# Nanobody design against an Acinetobacter 4'-phosphopantetheinyl transferase domain-containing protein

The target was a 4'-phosphopantetheinyl transferase domain-containing protein from Acinetobacter.

Target sequence: MKIFVHYLCLEKLLNTESSTNKKVLTKIEKKNIQNQRNFYLKEFLHTDKPINITEDRYGKPYAIDYPHLCFNQSHSQSFYALVYNKQNVHVGVDIEDFSRSIHMDALAKRYFHIEEVRKWEEMGKSKKIWLKIWTIKEAVLKAHGLGIRLSLKTLNTNIDDKTNMGIVRHEQLGRFRYQCFDMKSSMMTIAYQDLGMDAEIFFK

Starting nanobody, numbered sequentially rather than by an antibody scheme: QVQLQESGGGLVQAGGSLRLSCAASGSNISNEAVGWYRQAPGKQREFVAISSTGFTGYAGSVKGRFTISRDNAKNTVYLQMNSLEPEDTAVYYCNVGLGDEPYWGQGTQVTVSA

Computed backbone of the complex, before any changes:
């Protein structure tokens, strides 16, 4: 089974020079992202027609006319990622810049499983480990599509400093596979439904 | 249509190094995403490294040991593999992110002995 990836500098998508340091995108910038996403999806679907994208009851976008198309996107201050497939495999992606200033202790106390906090502390409170935990959790939630209300504390990624891929299990989510990528300036994690094997991840 | 040819594989001891080459013909790849992938016996093909305009990326298992680079004048992408481990034993493939489906050539065999 194949998952396709676009990974780009966000600046090139936004067609702007000065505002990419801000977390908040303008209405025009959001439109530019949507247009580029739809361009990639139309190219993949071999269609010139507009893609009718709406949200499910949990807020996850989907293409009404293409039920086997699964996709998800993420952006940081610097980068944009889009993941997709036509094999009806639920997929999620999360990216975080290594340069991002993060209140790691406060967010870990609030959102990490107790075992994740313990392991993170044993490894010297490494920012890289923190970002692995965070991006795995976010990518899995996005792949599942619950949108809201799962406490991240109940999700244990069970990673260490050498873990770059694996399986996450949760009673309410089921089973998901993930892979972490070091993209020089960012951590990117892709998560997808566990169908008994690892996906082939192919960059476009 | 772009045609890609992998070379530079071989037998090497653990801790050793190899440099793989991916030579393109039929089209210029200067502005294309070019990736290295590998397949060990009985396993699925897996991502290793990507070179694209403005960035490089690595699977976490090879980061710090492998380096992707390109020579646009030669229309060629390289994979420098250092500190090789027996788990790196695989057929290595390169691919360009054109079209709907990856086209896989013969690849180049890398064998890392203990």
């Amino acid at each position: 089974m194949k998952i396709f990836v676009h990974y780009l500098c966000l600046e090139k998508l936004l067609n702007t020079e000065s505002s990419t340091n801000k977390k908040v995108l303008t209405k025009i910038e959001k439109k530019n992202i949507q247009n580029q996403r739809n361009f990639y999806l139309k190219e993949f679907l071999h269609t010139d027609k507009p893609i009718n994208i709406t949200e499910d009851r949990y807020g996850k976008p989907y293409a009404i006319d293409y039920p086997h198309l699964c996709f998800n996107q993420s952006h940081s201050q610097s980068f944009y990622a889009l993941v997709y497939n036509k094999q009806n495999v639920h997929v999620g992606v999360d990216i975080e810049d290594f340069s991002r200033s993060i209140h790691m202790d406060a967010l870990a106390k609030r959102y990490f499983h107790i075992e994740e906090v313990r392991k993170w502390e044993e490894m010297g409170k490494s920012k890289k480990i923190w970002l692995k935990i965070w991006t795995i959790k976010e990518a899995v939630l996005k792949a599942h599509g619950l949108g809201i209300r799962l406490s991240l504390k109940t999700l244990n990624t069970n990673i260490d400093d050498k873990t770059n891929m694996g399986i996450v299990r949760h009673e309410q989510l089921g089973r998901f596979r993930y892979q972490c990528f070091d993209m020089k300036s960012s951590m990117m994690t892709i998560a997808y439904q566990d169908l008994g094997m690892d996906a082939e991840i192919f960059f476009k | 249509q772009v045609q890609l040819q992998e070379s530079g594989g071989g037998l090497v001891q653990a801790g050793g190094s190899l440099r793989l080459s991916c030579a393109a013909s039929g089209s210029n790849i200067s502005n294309e995403a070019v990736g290295w992938y590998r397949q060990a016996p009985g396993k699925q093909r897996e991502f290793v490294a990507i070179s694209s305009t403005g960035f490089t990326g690595y699977a976490g298992s090879v980061k710090g040991r492998f380096t992707i680079s390109r020579d646009n004048a030669k229309n060629t992408v390289y994979l420098q593999m250092n500190s090789l481990e027996p788990e790196d034993t695989a057929v290595y493939y390169c691919n360009v992110g054109l079209g709907d489906e990856p086209y896989w050539g013969q690849g180049t065999q890398v064998t890392v002995s203990a």

Every structure and outcome here came from a computer prediction, not an experiment.

## Mutant 1: p.Gly97Met and p.Asp100Pro

Together, the CDR3 changes p.Gly97Met and p.Asp100Pro made predicted binding much weaker than in the starting design. Gly97 had grazed the target's Phe203 and Lys204, while Asp100 had packed against and hydrogen-bonded to the target's His46. Proline cannot make that side-chain bond and restricts the loop's backbone. However, the mutant could not be placed reliably on the target, and neither change could be blamed alone. The starting design remained the running best.

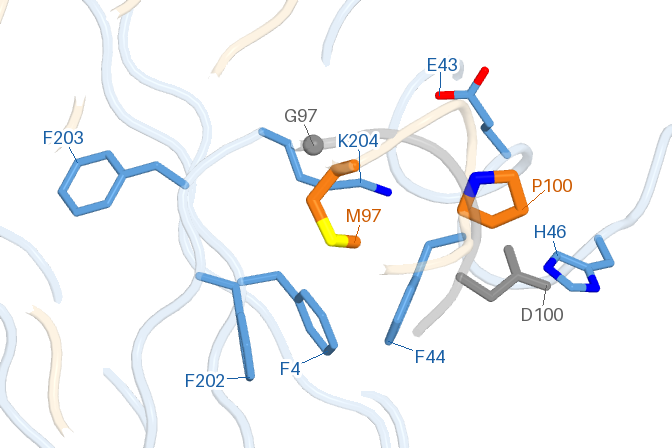
The p.Gly97Met and p.Asp100Pro changes with target His46, Phe203 and Lys204, showing old side chains in gray, new ones in orange and target residues in blue. Each close-up shows one of several predicted models, with close polar atoms joined by dashes; the discussion ignores those that don't recur across predictions.

## Mutant 2: p.Gly57Ser

Predicted binding fell sharply with p.Gly57Ser in CDR2. The glycine had lightly touched the target's Asp182 and Met183, and the serine version gave no dependable binding arrangement. The site may have needed glycine's small size or backbone freedom. The change was dropped.

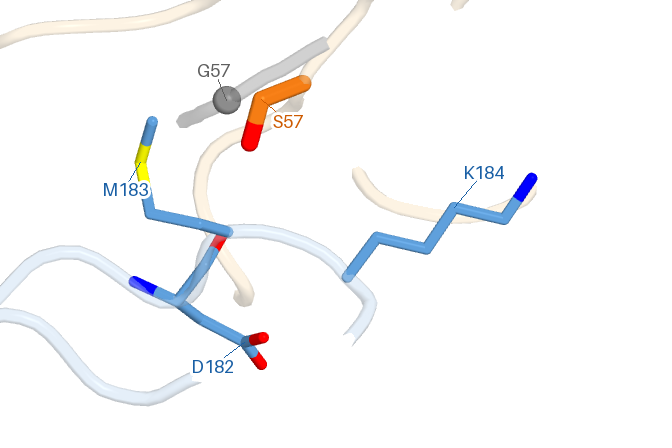
The p.Gly57Ser change with target Asp182, Met183 and Lys184.

## Mutant 3: p.Asn95Tyr

The p.Asn95Tyr change, at the base of CDR3, gave far weaker predicted binding and was discarded. Asn95 had just reached the target's Phe202, which the binder's Tyr37, Pro102 and Trp104 already contacted. Another ring may have crowded this patch, but the mutant's position was too uncertain to tell.

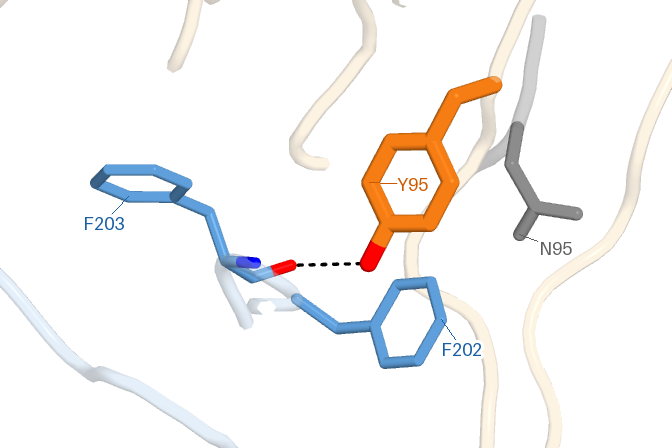
The p.Asn95Tyr change with target Phe202 and Phe203.

## Mutant 4: p.Ala33Ser and p.Gly97Phe

With p.Ala33Ser in CDR1 and p.Gly97Phe in CDR3, predicted binding was stronger, and this mutant became the running best. Ser33, like the alanine, only brushed the target's Lys204. Phe97 replaced glycine's marginal contacts with packing against the target's Phe4, Phe202 and Lys204, where aromatic rings and lysine's hydrocarbon stem plausibly suited it.

The binder's Asp100 also gained a salt bridge to Lys204. In exchange, Gly99 lost its backbone hydrogen bond, Glu101 its salt bridge to the target's Lys2, and Pro102 its packing on Phe202. This mutant did not separate the effects of the two changes.

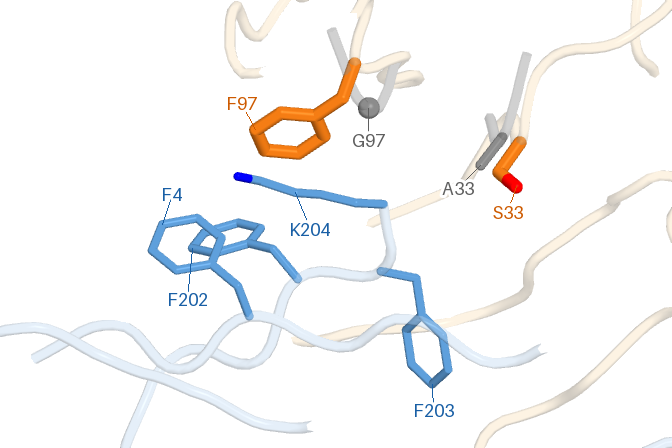
The p.Ala33Ser and p.Gly97Phe changes with target Phe4, Phe202, Phe203 and Lys204.

## Mutant 5: p.Phe55Gly

The CDR2 change p.Phe55Gly made predicted binding much stronger and was carried forward. Phe55 had rested against the target's Tyr7 and Met183, whereas glycine kept only a faint contact with Tyr7. Less packing does not itself explain a gain. Removing the ring may have relieved crowding or let the loop settle more comfortably.

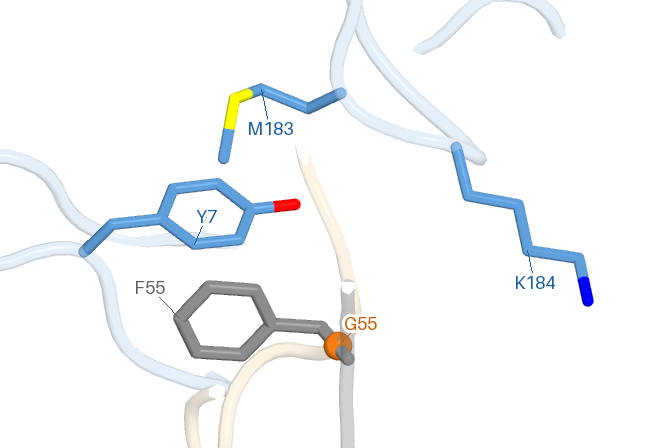
The p.Phe55Gly change with target Tyr7, Met183 and Lys184.

## Mutant 6: p.Thr56Met

Predicted binding was essentially unchanged by p.Thr56Met in CDR2. Thr56 had shared a backbone-to-backbone hydrogen bond with the target's Lys184, while methionine only skimmed Met183 and Lys184. That bond appeared dispensable here, and the running best kept threonine.

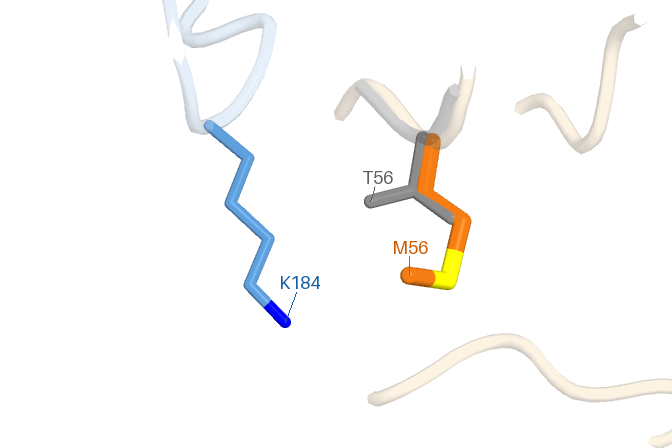
The p.Thr56Met change with target Lys184.

## Mutant 7: p.Gly54Met

Far weaker predicted binding followed p.Gly54Met in CDR2. Gly54 had lain loosely against the target's Tyr7, Leu8, Cys9 and Phe79. Methionine packed on Leu8, but the binder's Ser33 lost a hydrogen bond to the target's Lys204 backbone, and its Gln44 lost contacts with the target's Asp198 and Glu200. Fitting the long hydrophobic side chain may have disturbed distant parts of the interface. It was not kept.

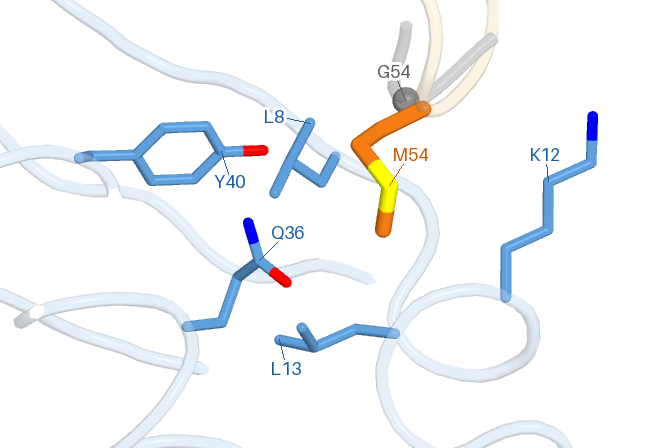
The p.Gly54Met change with target Leu8, Lys12 and Gln36, the old binder overlaid on the new pose.

## Mutant 8: p.Phe97Leu

In CDR3, p.Phe97Leu left predicted binding much weaker, so phenylalanine stayed. Leucine packed on the same target residues: Phe4, Phe202 and Lys204. Around it, the binder's Tyr37 moved its hydrogen bond from the target's Phe203 backbone to that of Ile201, Ser33 and Gly99 gained hydrogen bonds, and Gln44 and Asp100 lost packing. A smaller, branched side chain probably filled the site less well than a flat ring.

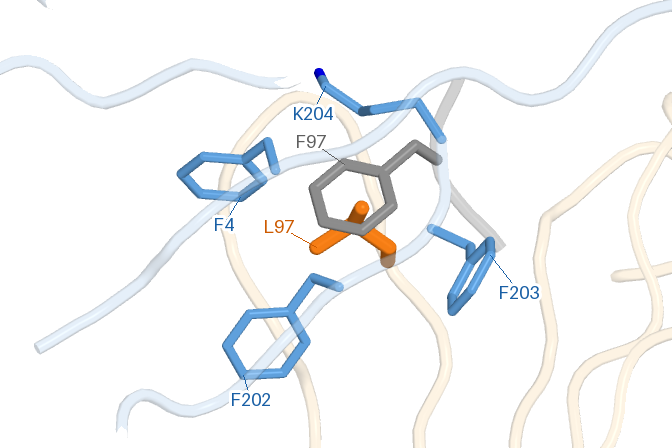
The p.Phe97Leu change with target Phe4, Phe202, Phe203 and Lys204.

## Mutant 9: p.Gly55Val and p.Asp100Phe

Combining p.Gly55Val in CDR2 with p.Asp100Phe in CDR3 greatly weakened predicted binding. Val55 packed on the target's Tyr7 and Phe79, but neighbouring Thr56 lost its backbone bond to the target's Lys184. Phe100 lay against the target's Glu43, Phe44, His46 and Lys204, without aspartate's hydrogen bond to His46 or salt bridge to Lys204. Renewed bulk at 55, lost charge at 100, or both could have been responsible. Neither change was retained.

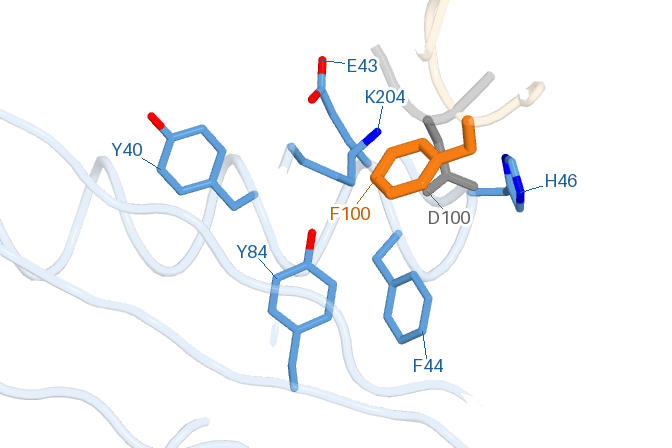
The p.Asp100Phe change with target Glu43, Phe44, His46 and Lys204.

## Mutant 10: p.Tyr58Val

The CDR2 change p.Tyr58Val left predicted binding about level and was not adopted. Tyr58 had bonded backbone to backbone with the target's Asp182, whereas valine made only glancing contact with Phe181 and Asp182. The binder's Lys63 also came near the target's like-charged Lys128. Neither difference seemed costly, suggesting that the tyrosine ring contributed little.

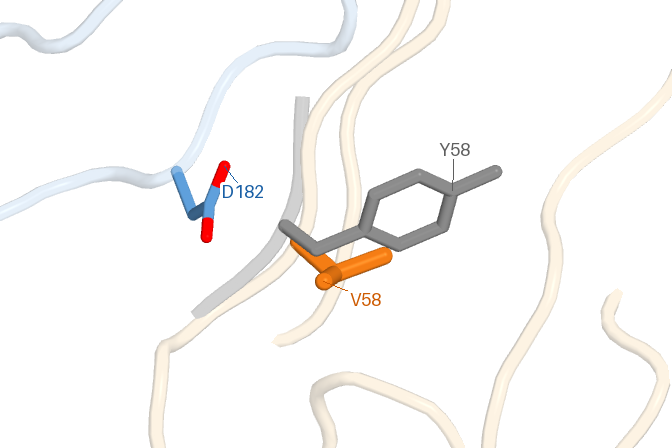
The p.Tyr58Val change with target Asp182.

## Mutant 11: p.Gly57Phe

Predicted binding was far weaker with p.Gly57Phe, and the running best stood. Glycine had sat by the target's Asp182 and Met183, but the ring packed on Tyr7, Leu8, Cys9 and Phe79, and the nanobody shifted. The binder's Phe47 gained packing on Met183, while Tyr37 came off the target's Phe202 and Ser33 lost its hydrogen bond. The ring apparently found room only by displacing the binder.

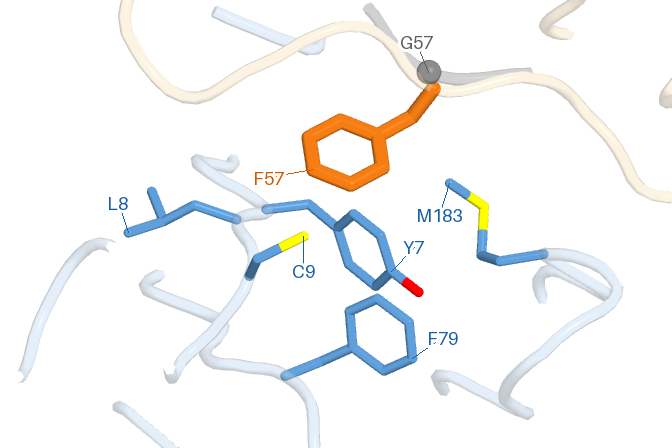
The p.Gly57Phe change with target Tyr7, Leu8, Cys9 and Phe79, the old binder overlaid on the new pose.

## Mutant 12: p.Gly54Asp

The p.Gly54Asp change strengthened predicted binding and joined the running best. Where glycine had made only light contact, aspartate packed on the target's Leu8 and Cys9, hydrogen-bonded to the Cys9 backbone and formed a salt bridge with Lys12. The backbone of the binder's Thr53 also gained a hydrogen bond to Lys12. A short acidic side chain seemed to satisfy polar partners that methionine could not.

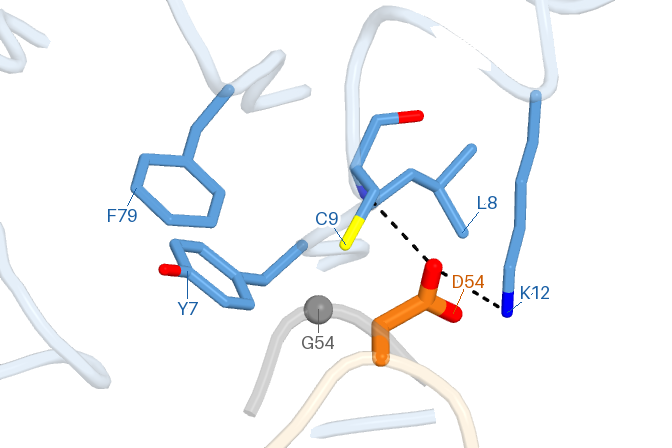
The p.Gly54Asp change with target Leu8, Cys9 and Lys12.

## Mutant 13: p.Asp54Leu

With p.Asp54Leu, predicted binding dropped steeply, so aspartate stayed. Leucine packed on the target's Leu8 and Gln36 and made a backbone-to-backbone bond with Cys9, but could not pair with the charge of Lys12. The nanobody moved, and its Ser33, Gln44 and Thr56 lost contacts. As with methionine, hydrophobic bulk appeared a poor match here.

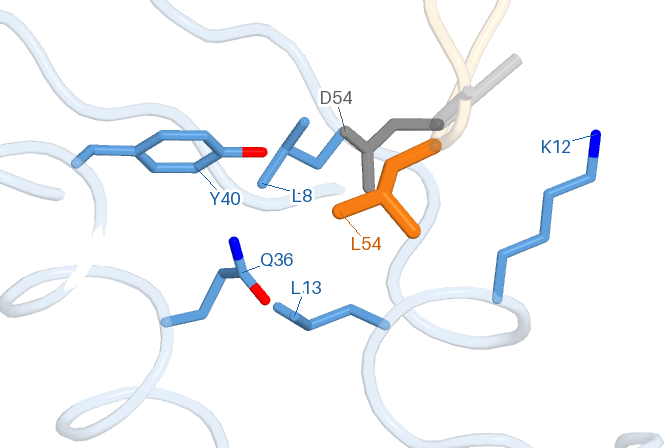
The p.Asp54Leu change with target Leu8, Lys12 and Gln36, the old binder overlaid on the new pose.

## Mutant 14: p.Phe97Leu

Made this time alongside Asp54, p.Phe97Leu again gave much weaker predicted binding and was set aside. Phenylalanine had packed on the target's Phe4, Phe202, Phe203 and Lys204, and leucine no longer did so on Phe203. The binder's Asn95, Gly99 and Pro102 gained contacts, while Gln44, Thr53 and Asp100 lost some. The repeat suggested that hydrophobicity alone could not replace the ring.

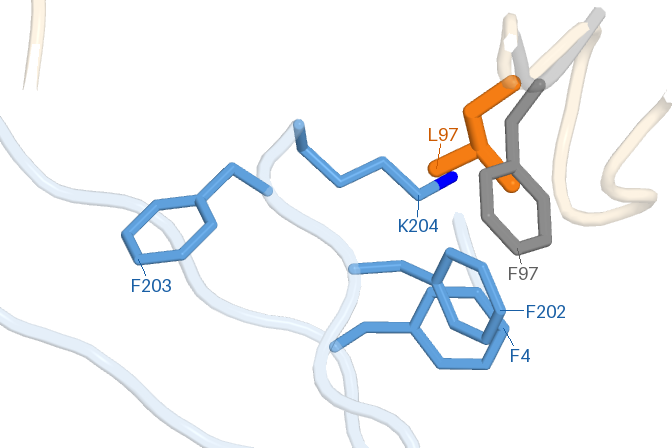
The p.Phe97Leu change with target Phe4, Phe202, Phe203 and Lys204, the old binder overlaid on the new pose.

## Mutant 15: p.Asp100Glu

Predicted binding held steady with p.Asp100Glu. Glutamate kept the packing on the target's Glu43, Phe44 and His46 and the salt bridge to Lys204, losing the hydrogen bond to His46. That bond therefore seemed expendable while the charge remained. The running best kept aspartate.

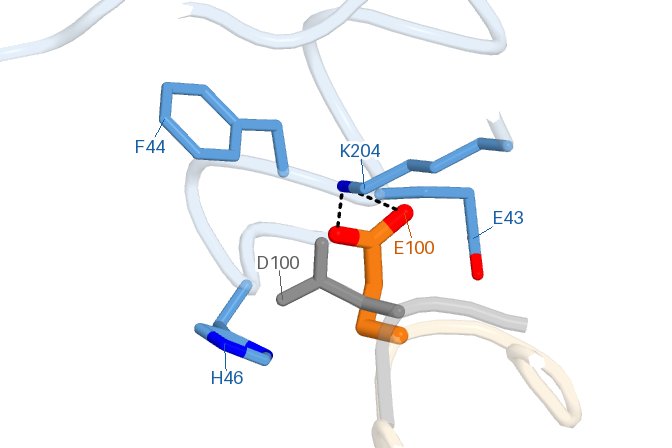
The p.Asp100Glu change with target Glu43, Phe44, His46 and Lys204.

## Mutant 16: p.Gly57Arg

The p.Gly57Arg change made predicted binding far weaker and was not carried forward. Glycine had grazed the target's Asp182, Met183 and Lys184. Although arginine could in principle pair with Asp182, no reliable complex emerged, consistent with a site that had little room for a side chain.

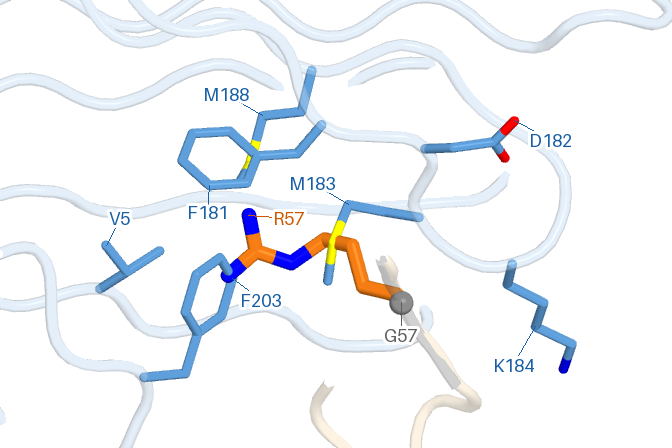
The p.Gly57Arg change with target Asp182, Met183 and Lys184, the mutant overlaid on the earlier design's pose.

## Mutant 17: p.Gly57His

Much weaker predicted binding also came with p.Gly57His, leaving glycine in place. Histidine packed on the target's Tyr7 and Leu8 and hydrogen-bonded to the Tyr7 backbone, but the nanobody shifted. As with phenylalanine, the binder's Phe47 picked up the target's Met183, while Tyr37 lost its packing and Ser33 its hydrogen bond. The new contacts apparently did not repay the displacement.

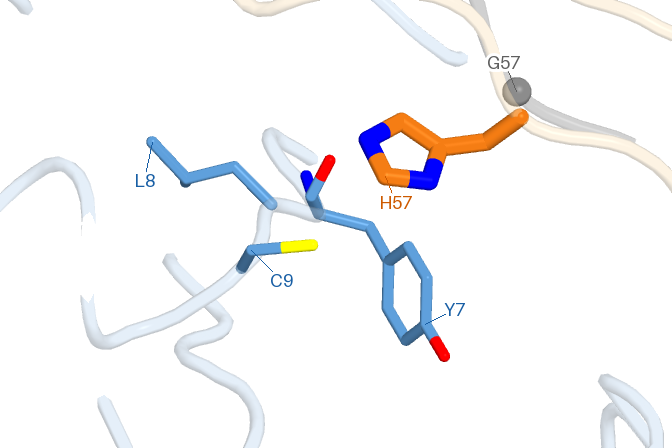
The p.Gly57His change with target Tyr7, Leu8 and Cys9, the old binder overlaid on the new pose.

## Mutant 18: p.Asn28Ser and p.Phe97Ser

The pair p.Asn28Ser in CDR1 and p.Phe97Ser in CDR3 greatly weakened predicted binding, and neither was kept. Binder position 28 had no consistent target contact before or after. Ser97 only grazed the target residues that the ring had packed on, and the binder's Tyr37 lost its contacts with the target's Phe202 and Phe203. Losing the ring was the likelier cause, given the leucine mutants, although p.Asn28Ser was never tried alone.

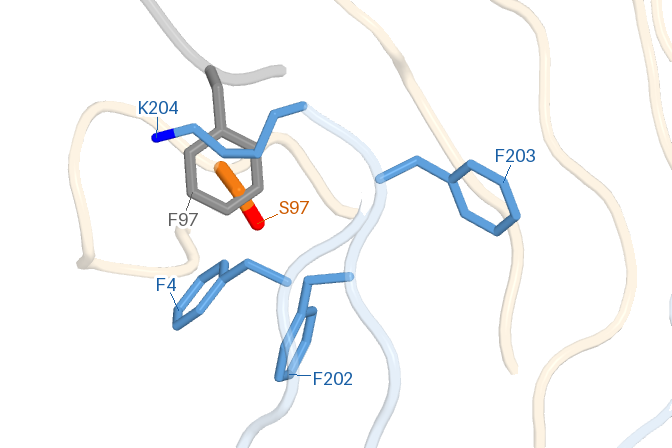
The p.Phe97Ser change with target Phe4, Phe202, Phe203 and Lys204.

## Final design

Mutant 12 was the best overall, carrying p.Ala33Ser, p.Gly54Asp, p.Phe55Gly and p.Gly97Phe. Its interface was modelled with confidence, and its predicted binding was much stronger than that of the starting design.

Final sequence: QVQLQESGGGLVQAGGSLRLSCAASGSNISNESVGWYRQAPGKQREFVAISSTDGTGYAGSVKGRFTISRDNAKNTVYLQMNSLEPEDTAVYYCNVFLGDEPYWGQGTQVTVSA

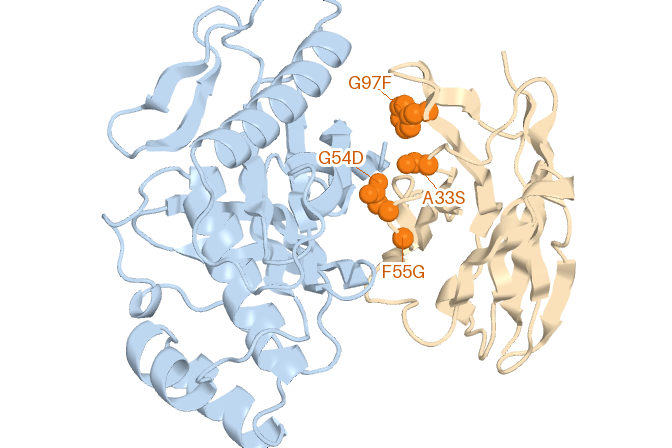
The final complex, with the target pale blue, the binder pale orange and side chains that differ from the start as orange spheres.

## What the predictions favored

The predictions favored aromatic packing around the target's C-terminal strand. Binder position 97 needed phenylalanine rather than leucine against the target's Phe4 and Phe202 to Lys204. The binder's Tyr37, Arg45, Phe47, Ile50 and Trp104, none of which was varied, also packed on this strand.

Acidic side chains suited the target's lysines: aspartate at binder position 54 for Lys12, and aspartate or glutamate at 100 for Lys204. CDR2 fared best with glycine at 55 and 57. The binder's Thr56, Tyr58 and Gly60 made backbone bonds along the target's Cys180 to Lys184, although 56 and 58 each tolerated a substitution.

The changes to avoid were hydrophobic bulk at 54, phenylalanine at 55, every side chain tried at 57, tyrosine at 95 and loss of the ring at 97. Added local packing was often a poor trade when contacts elsewhere gave way.